Mutations in a minibinder against a cupin domain-containing protein

The target is a cupin domain-containing protein from Paracoccaceae.

Target sequence: MTRMTTTITAIAMACLTVGAATGSEEETVTMLLNQTLAGMNGKEVNMVQVDVPAGFETERHLHPGHMFMYVLDGAVEIEVEGLPTVQLAAGEAVYEIPGIPMVGRNLSTTEGATLLIFALGDVGAPLELPAPE

Starting binder sequence: MKMTVDEALEVLEEMLEEAKEKGQVFAFKELESEDGRVLAVAIIPRDGKVKYFIFGDDEGEGKTASTKEELREVLEELLEA

Structure prediction before any mutation:
């Protein structure tokens, strides 16, 4: 009986290994919900909390599924290729369509930011992938 | 099992009221359509200007609605097809 073992304290069973692959030791991803949709075959929703350290910038990446981001605390900058850069403060949200390369940043040098992310995508798909060059 | 647009609007209104009461910033509900289901996602920003994103069972961008009139129009398109 080898369920997905949680190696991180207070961990949901889902694929937390993906968050560590973004190339920074600083972001923390916490799985809050993973739910298969009954009527939309092959689709699932994921809700995660992301804790973004001060000064952190992601690598250039994309999301295979639909991505909704809400800022719980702090502020972030979202740069999606081909679109104007968007700054989000606490209480604000953005939707991003699938497959467009992006970078996220916490521009504060002293304060972390907390994001709530709601993602709709194919069952088992990763929440993010490195963007092709 | 197909919902009418009026039934869907009532379900989404109840969903939104419940989410606000619980302090949730996202809410979602599956709605029955002719050929499958439609997923409605609500974003509830601090300023209270709720925005809906409505997804059918196929690929493509979600349809958006920021007013009850827009929400009805999107639901008519997706549920009454």
């Amino acid at each position: 009986m080898t369920r997905m073992t949680t190696t991180i304290t207070a961990i949901a069973m889902a694929c937390l290994t993906v968050g560590a692959a973004t190339g920074s030791e600083e972001e923390t991803v916490t799985m809050l919900l993973n739910q298969t949709l009954a009527g939309m075959n092959g689709k699932e929703v994921n809700m995660v909390q992301v804790d973004v350290p001060a000064g952190f910038e992601t690598e250039r990446h994309l999301h295979p599924g639909h991505m909704f981001m809400y800022v719980l605390d702090g502020a972030v900058e979202i740069e999606v290729e081909g679109l104007p850069t968007v700054q989000l403060a606490a209480g604000e949200a953005v939707y991003e369509i699938p497959g467009i390369p992006m970078v996220g940043r916490n521009l504060s040098t002293t304060e972390g930011a907390t994001l709530l992310i709601f993602a709709l995508g194919d069952v088992g798909a990763p929440l993010e992938l490195p963007a092709p060059e | 099992m197909k919902m009418t647009v009026d039934e869907a609007l009532e379900v989404l209104e109840e969903m939104l009221e419940e989410a606000k009461e619980k302090g949730q910033v996202f809410a979602f509900k599956e709605l029955e359509s002719e050929d499958g289901r439609v997923l409605a996602v609500a974003i509830i920003p601090r300023d209270g200007k709720v925005k809906y994103f409505i997804f059918g069972d196929d690929e493509g961008e979600g349809k958006t609605a920021s007013t009850k009139e827009e929400l009805r129009e999107v639901l008519e398109e997706l549920l009454e097809a």

Every structure and every effect on binding described here comes from computer prediction, not from measurement.

Is Arg37Gln/Leu39Lys/Glu61His predicted to make the starting binder weaker?

Result: Yes, weaker, and the start remains the working design. The binder's Leu39, on its second strand, originally lies against the target's Leu37, Met40 and Leu120, while Arg37 meets target Gly39 and loop residue Glu61 meets target Ile97. The mutant cannot be placed reliably. A charged lysine in leucine's greasy site is a plausible cause.

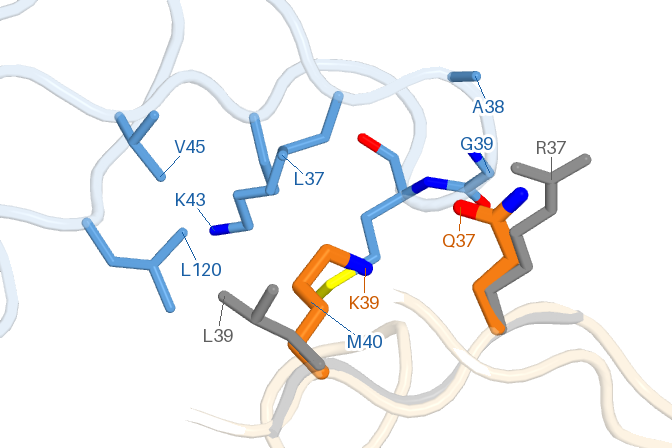
Leu39Lys and Arg37Gln overlaid on the earlier pose near target Leu37, Gly39, Met40 and Leu120, with old side chains gray, new ones orange and target residues blue. Throughout, dashed lines are the polar contacts of just the one model drawn; only those that persist from model to model count as bonds in the text.

True or false: Val41Trp/Asp57Met would outperform the working design in predicted binding.

Result: False, the two roughly tie, and neither mutation is kept. On the second strand, Val41 touches only target Phe118, whereas tryptophan also reaches Val45 and Phe68. In a loop, Asp57 grazes target Met40, whereas methionine rests against it and Leu120. The binder shifts, however, trading contacts elsewhere, which may offset the added nonpolar contact.

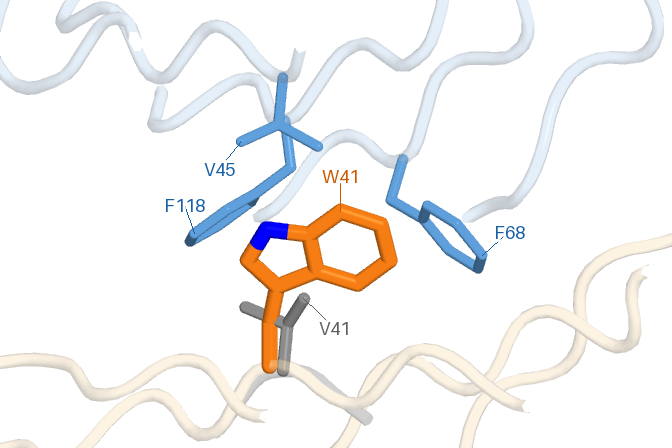
Val41Trp in the new pose, beside target Val45, Phe68 and Phe118.

Is Val25Arg/Ile43His/Phe55Met likely to make the binder stickier toward the target?

Result: No, likely far less sticky, so it is dropped. Originally, the binder's Val25 touches target Tyr70, Ile43 touches Phe68, and Phe55 lies among His66, Phe68, Tyr95 and Leu120. No dependable pose emerges afterward. Bringing polar arginine and histidine onto this aromatic surface may be costly, though the three mutations cannot be separated.

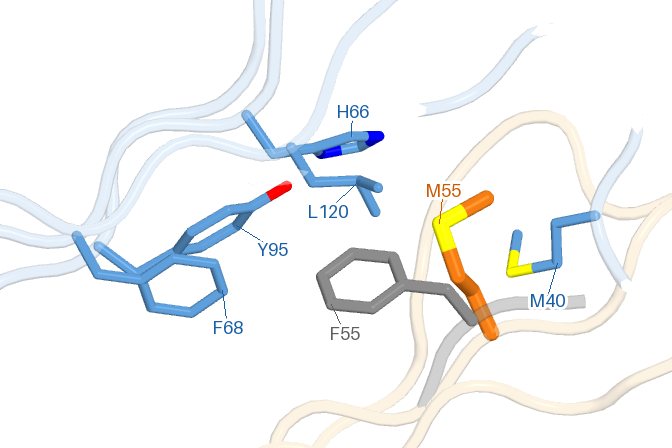
Phe55Met overlaid on the earlier pose, near target His66, Phe68, Tyr95 and Leu120.

Does Arg46Pro/Phe53Met weaken predicted binding?

Result: Yes, it does, and the working design stands. The backbone of the binder's Arg46 hydrogen-bonds to that of target Gly91, and Phe53, on the third strand, meets target Phe68 and Tyr95. The mutant's position is uncertain. Proline lacks a backbone NH and suits strands poorly, while methionine gives up a flat ring, so either could be responsible.

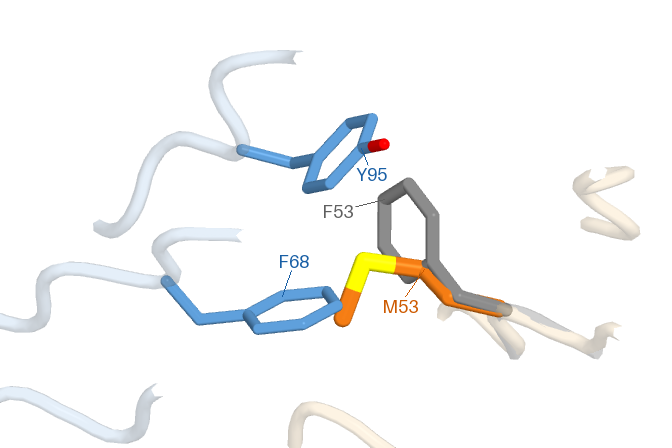
Phe53Met overlaid on the earlier pose, near target Phe68 and Tyr95.

True or false: Val41Trp/Phe53Tyr is expected to bind better than the working design.

Result: False, it is expected to bind far worse and is discarded. With no reliable pose, the contacts of binder position 41 with target Phe118, and of 53 with Phe68 and Tyr95, cannot be followed. Trp41 was tolerated alongside Met57, so suspicion falls on Tyr53, whose hydroxyl may be buried without a partner.

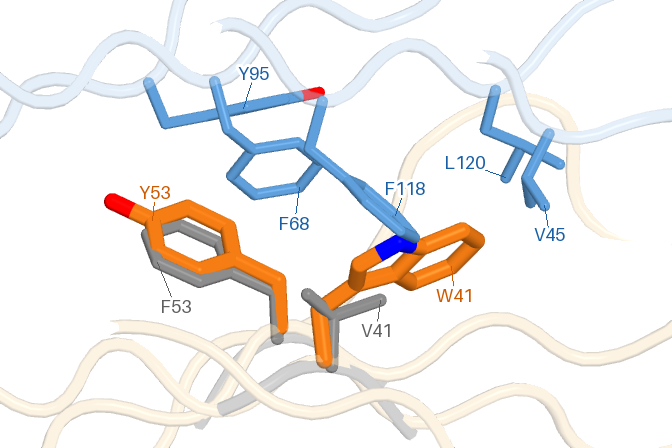
Phe53Tyr and Val41Trp overlaid on the earlier pose, near target Phe68, Tyr95 and Phe118.

Is Val25Leu/Lys51Met likely to give a stickier binder?

Result: Yes, likely stickier, and this becomes the working design. Loop residue 25 leaves target Tyr70 and, as leucine, reaches Leu72 and Leu116. On the third strand, Lys51 has no steady partner, but methionine settles against Tyr70. The pose shifts, moving binder Phe26 from target Leu116 and Phe118 to Leu32 and Leu33. Both new side chains plausibly help by covering nonpolar surface.

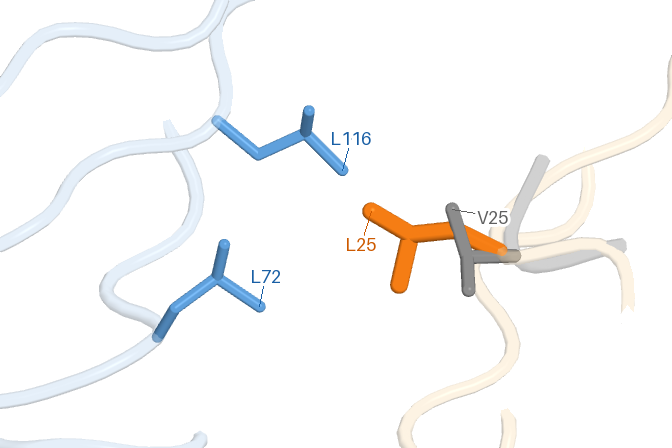
Val25Leu in the new pose, beside target Leu72 and Leu116.

Would Leu39Met/Phe53Tyr be predicted to loosen the binder's hold?

Result: Yes, greatly, and it is set aside. In the working design, Leu39 touches target Leu37, Phe118 and Leu120, and Phe53 touches Phe68, Tyr70 and Ala93. The mutant finds no trustworthy placement. Methionine is a mild substitute for leucine, so this second setback with Tyr53 again suggests that the hydroxyl is unwelcome.

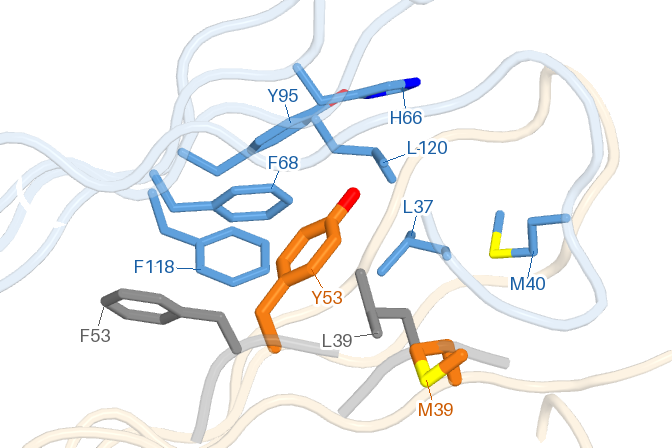
Phe53Tyr and Leu39Met near target Leu37, Phe68, Phe118 and Leu120.

True or false: Phe28Ser/Ile43Thr would beat the working design in modelled binding.

Result: False, it would fall far short and is not kept. Phe28, on the binder's first strand, covers target Leu33 and Val45, while Ile43 meets Tyr70 and Leu116. Small polar replacements probably leave both hydrophobic patches poorly covered, and no convincing complex is predicted.

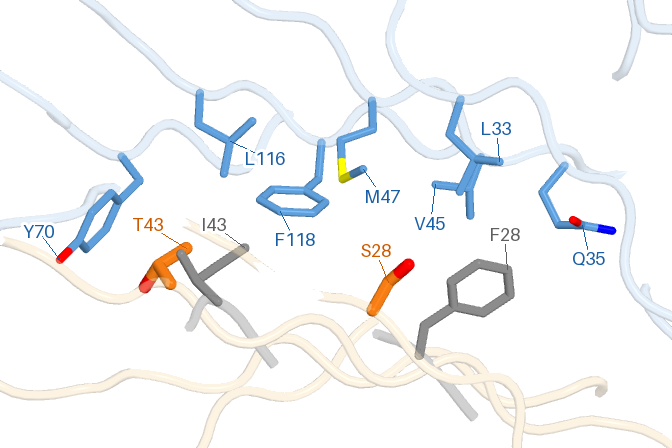
Ile43Thr and Phe28Ser near target Leu33, Val45, Tyr70 and Leu116.

Is Phe55Val/Leu79Phe likely to increase the binder's stickiness?

Result: Yes, likely by a large margin, and both mutations enter the working design. On the third strand, Val55 keeps phenylalanine's contacts with target His66, Phe68 and Leu120 but loses Phe118. Binder Ile43 gains target Met47, Pro45 gains Tyr70, and Arg37 hydrogen-bonds to the Gly39 backbone. A compact, strand-favoring valine may let the binder seat better. Position 79, in a helix, has no steady target contact before or after, but an indirect contribution remains possible.

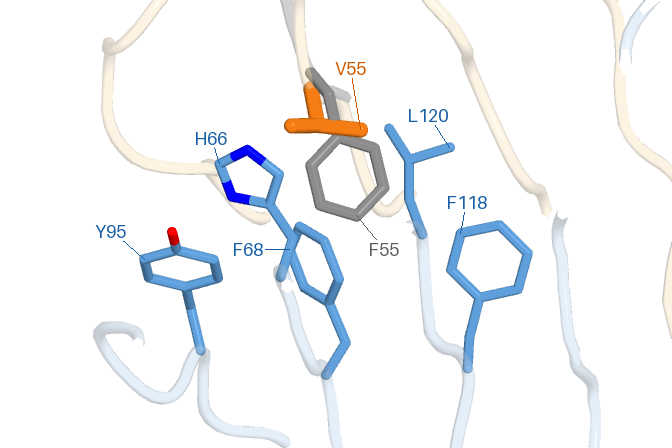
Phe55Val beside target His66, Phe68, Phe118 and Leu120.

Is Gly23Glu/Asp57Ser a weaker binder in the prediction?

Result: Not weaker, just about equivalent, so the working design stays. Binder loop position 23 makes no lasting target contact with either residue, and Ser57 touches target Met40 as aspartate does. That contact apparently needs no negative charge.

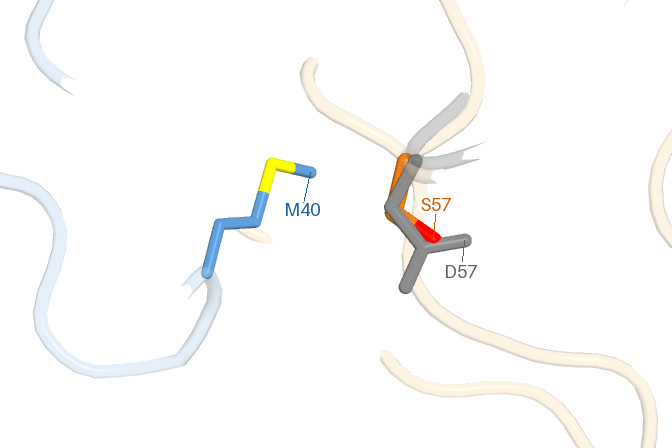
Asp57Ser beside target Met40.

True or false: Arg46Ser/Asp57Ser is predicted to outperform the working design.

Result: False, it is predicted to underperform and is dropped. Ser57 now only brushes target Met40, and binder Ile43 loses Met47, although Leu25 regains Leu72. Since Ser57 was tolerated in the previous design, Ser46 is the likelier cause. Neither arginine nor serine there steadily touches the target in this pose, so the contacts do not explain why.

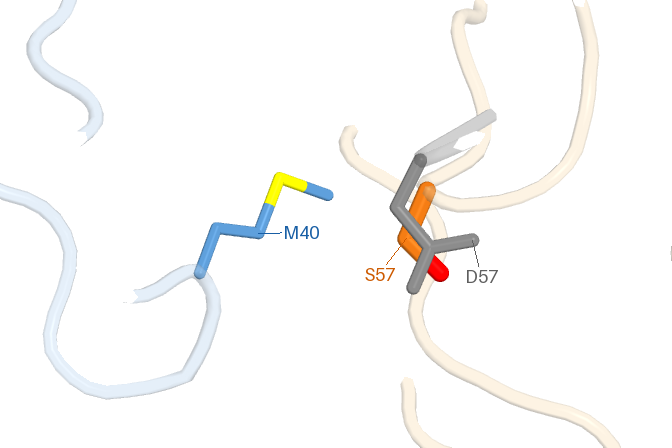
Asp57Ser and the target's Met40.

Should Phe28Gln/Pro45Ser be expected to make the binder stickier?

Result: No, likely less sticky, and it is not adopted. Gln28 hydrogen-bonds to target Gln35 but gives up the ring's contacts with Leu33 and Val45. On the second strand, Ser45 only skims target Tyr70, where proline rested, and binder Lys49 loses its hydrogen bond to that tyrosine. The new polar bond seems a poor trade for the lost packing.

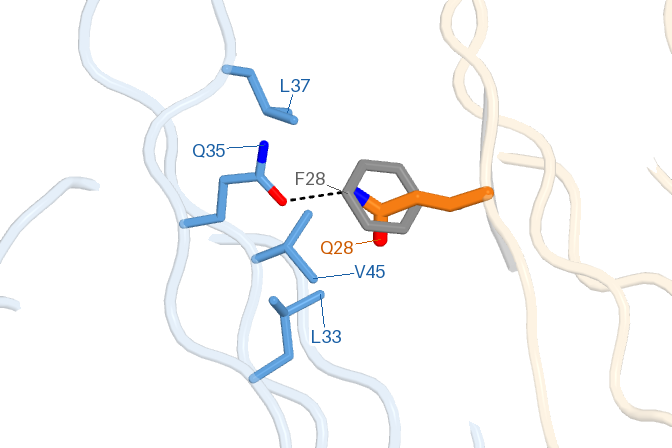
Phe28Gln near target Leu33, Gln35 and Val45.

Does Phe26Trp/Glu61Lys reduce computed binding strength?

Result: Yes, it does, so both loop mutations are left behind. Trp26 meets the same target residues as phenylalanine: Leu32, Leu33 and Met47. Lys61 keeps target Tyr95 but loses Ile97, and binder Pro45 and Lys49 lose hold of Tyr70. The larger ring or the reversed charge may unsettle the fit.

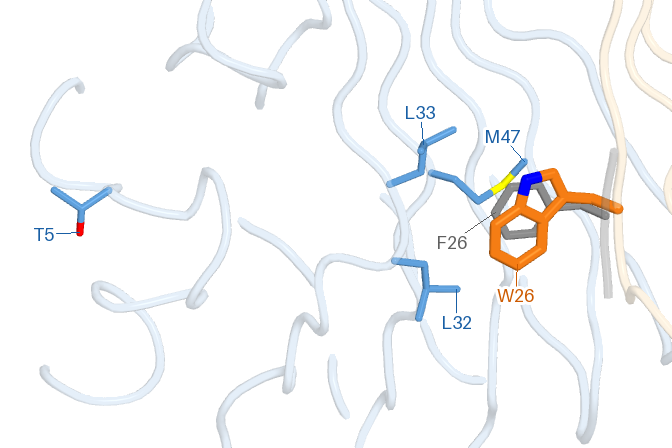
Phe26Trp beside target Leu32, Leu33 and Met47.

True or false: Phe28Tyr/Glu61Pro would bind the target better, as modelled.

Result: False, it would about tie, and the working design is unchanged. Tyr28 keeps target Leu33 but loses Val45, while Pro61 keeps Tyr95 but loses Ile97. Set beside serine and glutamine, tyrosine suggests that a ring is what matters at binder position 28. Losing Ile97 seems tolerable, so that loss probably does not explain the previous design.

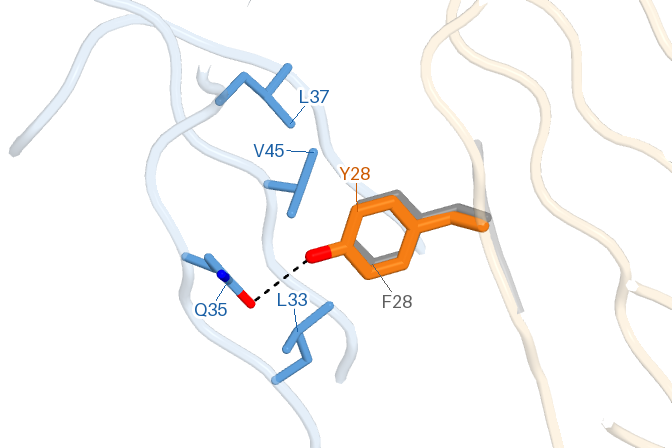
Phe28Tyr near target Leu33, Gln35 and Val45.

Is Val41Glu/Phe53Val likely to make the binder stick more firmly?

Result: No, likely much less firmly, and it is discarded. The binder's Val41 and Phe53 both touch target Phe118, with Phe53 also meeting Phe68 and Ala93. The mutant cannot be positioned with any certainty. Adding a charge to this hydrophobic center and removing a ring from it could each do harm.

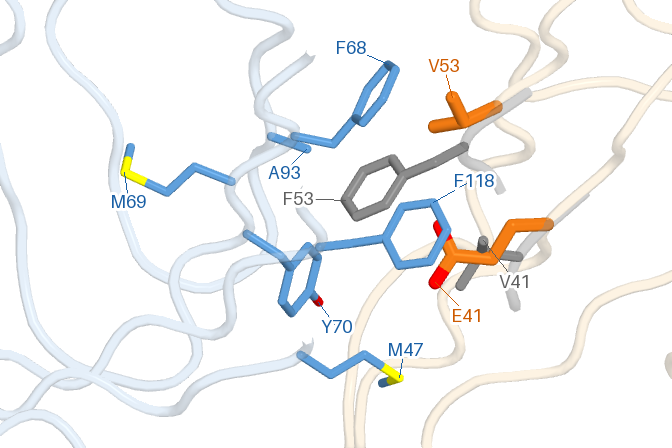
Phe53Val and Val41Glu near target Phe68, Ala93 and Phe118.

Is Lys49Ile/Gly62Met expected to weaken binding?

Result: Yes, severely, so it goes no further. Binder Lys49, on the third strand, makes a backbone hydrogen bond to target Tyr70, and loop residue Gly62 makes one to Tyr95. No credible pose remains. A side chain at 62 may crowd the target or deny the loop a shape that glycine allows.

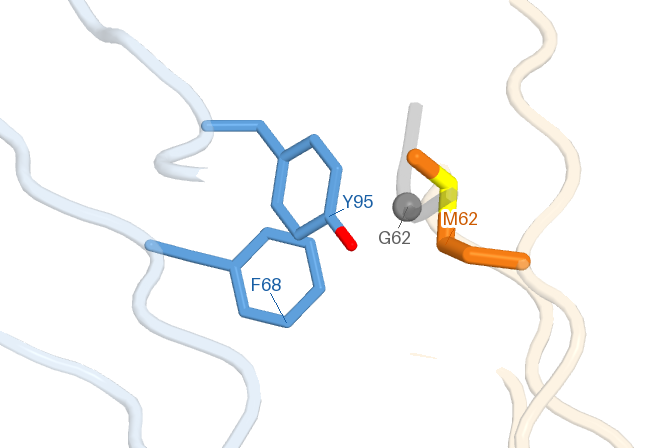
Gly62Met near target Phe68 and Tyr95.

True or false: Val41Leu/Val55Ile would surpass the working design in predicted affinity.

Result: False, they would be about level, and the valines stay. Leu41 keeps target Phe118 and adds Met47, which binder Ile43 loses. Ile55 meets target His66, Phe68 and Leu120 just as valine does. Both strand sites seem to accept a slightly larger aliphatic side chain without profiting from it.

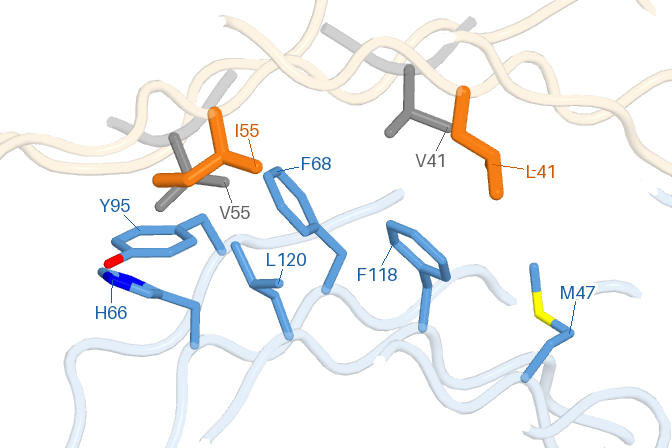
Val55Ile and Val41Leu near target Met47, His66, Phe68, Phe118 and Leu120.

Is Phe53Ile/Gly62Ile likely to leave the binder stickier?

Result: No, likely far less sticky, and it is rejected. Ile53 retains target Phe68 and Phe118 but loses Ala93. Ile62 exchanges glycine's hydrogen bond to target Tyr95 for contact with His66 and Phe68. The binder shifts, pulling its Leu25 off target Leu116 and its Phe28 off Val45. Both positions have fared poorly before, so either mutation may be at fault.

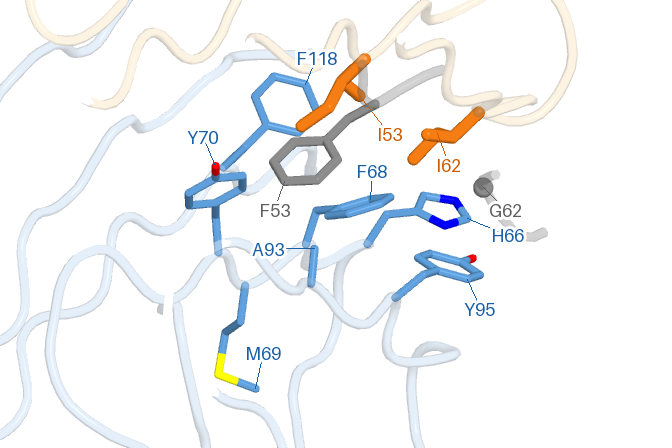
Phe53Ile and Gly62Ile near target His66, Phe68, Ala93, Tyr95 and Phe118.

Does Arg46His/Gly56Ala/Asp58Asn make for a weaker predicted binder?

Result: Not weaker; stronger, in fact, and it becomes the working design. Where Arg46 has no steady partner, His46 nestles against target Tyr70 and Leu72, hydrogen-bonding to Tyr70 and the Leu72 backbone. Ala56 only grazes target Met40, and Asn58 loses aspartate's faint touch on His66. As the pose shifts, binder Phe28 gains target Leu37 and Phe118, while Arg37 lets go of Gly39 and Met40. Histidine, a ring that can also hydrogen-bond, is the likeliest contributor, though it is not tested alone.

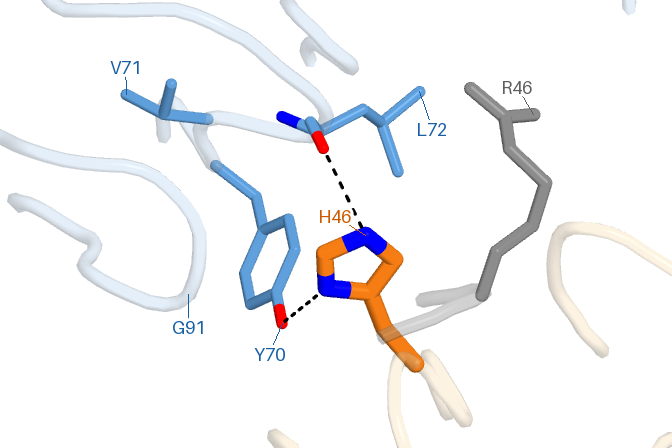
Arg46His in the new pose, beside target Tyr70 and Leu72.

This last design is the best overall, predicted to bind far better than the start through a confidently modelled interface. It carries Val25Leu/Arg46His/Lys51Met/Phe55Val/Gly56Ala/Asp58Asn/Leu79Phe.

Final binder sequence: MKMTVDEALEVLEEMLEEAKEKGQLFAFKELESEDGRVLAVAIIPHDGKVMYFIVADNEGEGKTASTKEELREVLEELFEA

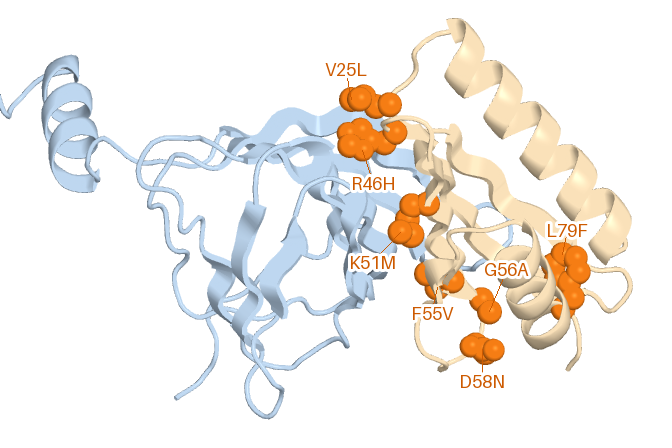
The final complex, with the target pale blue, the binder pale orange and side chains that differ from the start as orange spheres.

The predictions favor a binder that covers the target's hydrophobic strands with nonpolar side chains. At the center, they favor phenylalanine at binder position 53, against target Phe68, Tyr70, Ala93 and Phe118, flanked by methionine at 51 and valine or isoleucine at 55. Phe26 and an aromatic ring at 28 cover the target patch around Leu32, Leu33, Val45 and Met47, and in the final pose the binder's Ala42 and Ile44 meet target Phe118 and Leu116, respectively. Hydrogen bonds secure the edges: binder Glu30 to the backbone of target Ala38 and Gly39, His46 to Tyr70 and Leu72, and Gly62 to Tyr95.

The predictions disfavor replacing Phe53, even with tyrosine, adding bulk at Gly62, swapping the ring at 28 for serine or glutamine, and placing charged or polar residues at binder positions 39, 41 or 43. Because mutations always come in groups here, each of these preferences is an inference from the pattern across designs.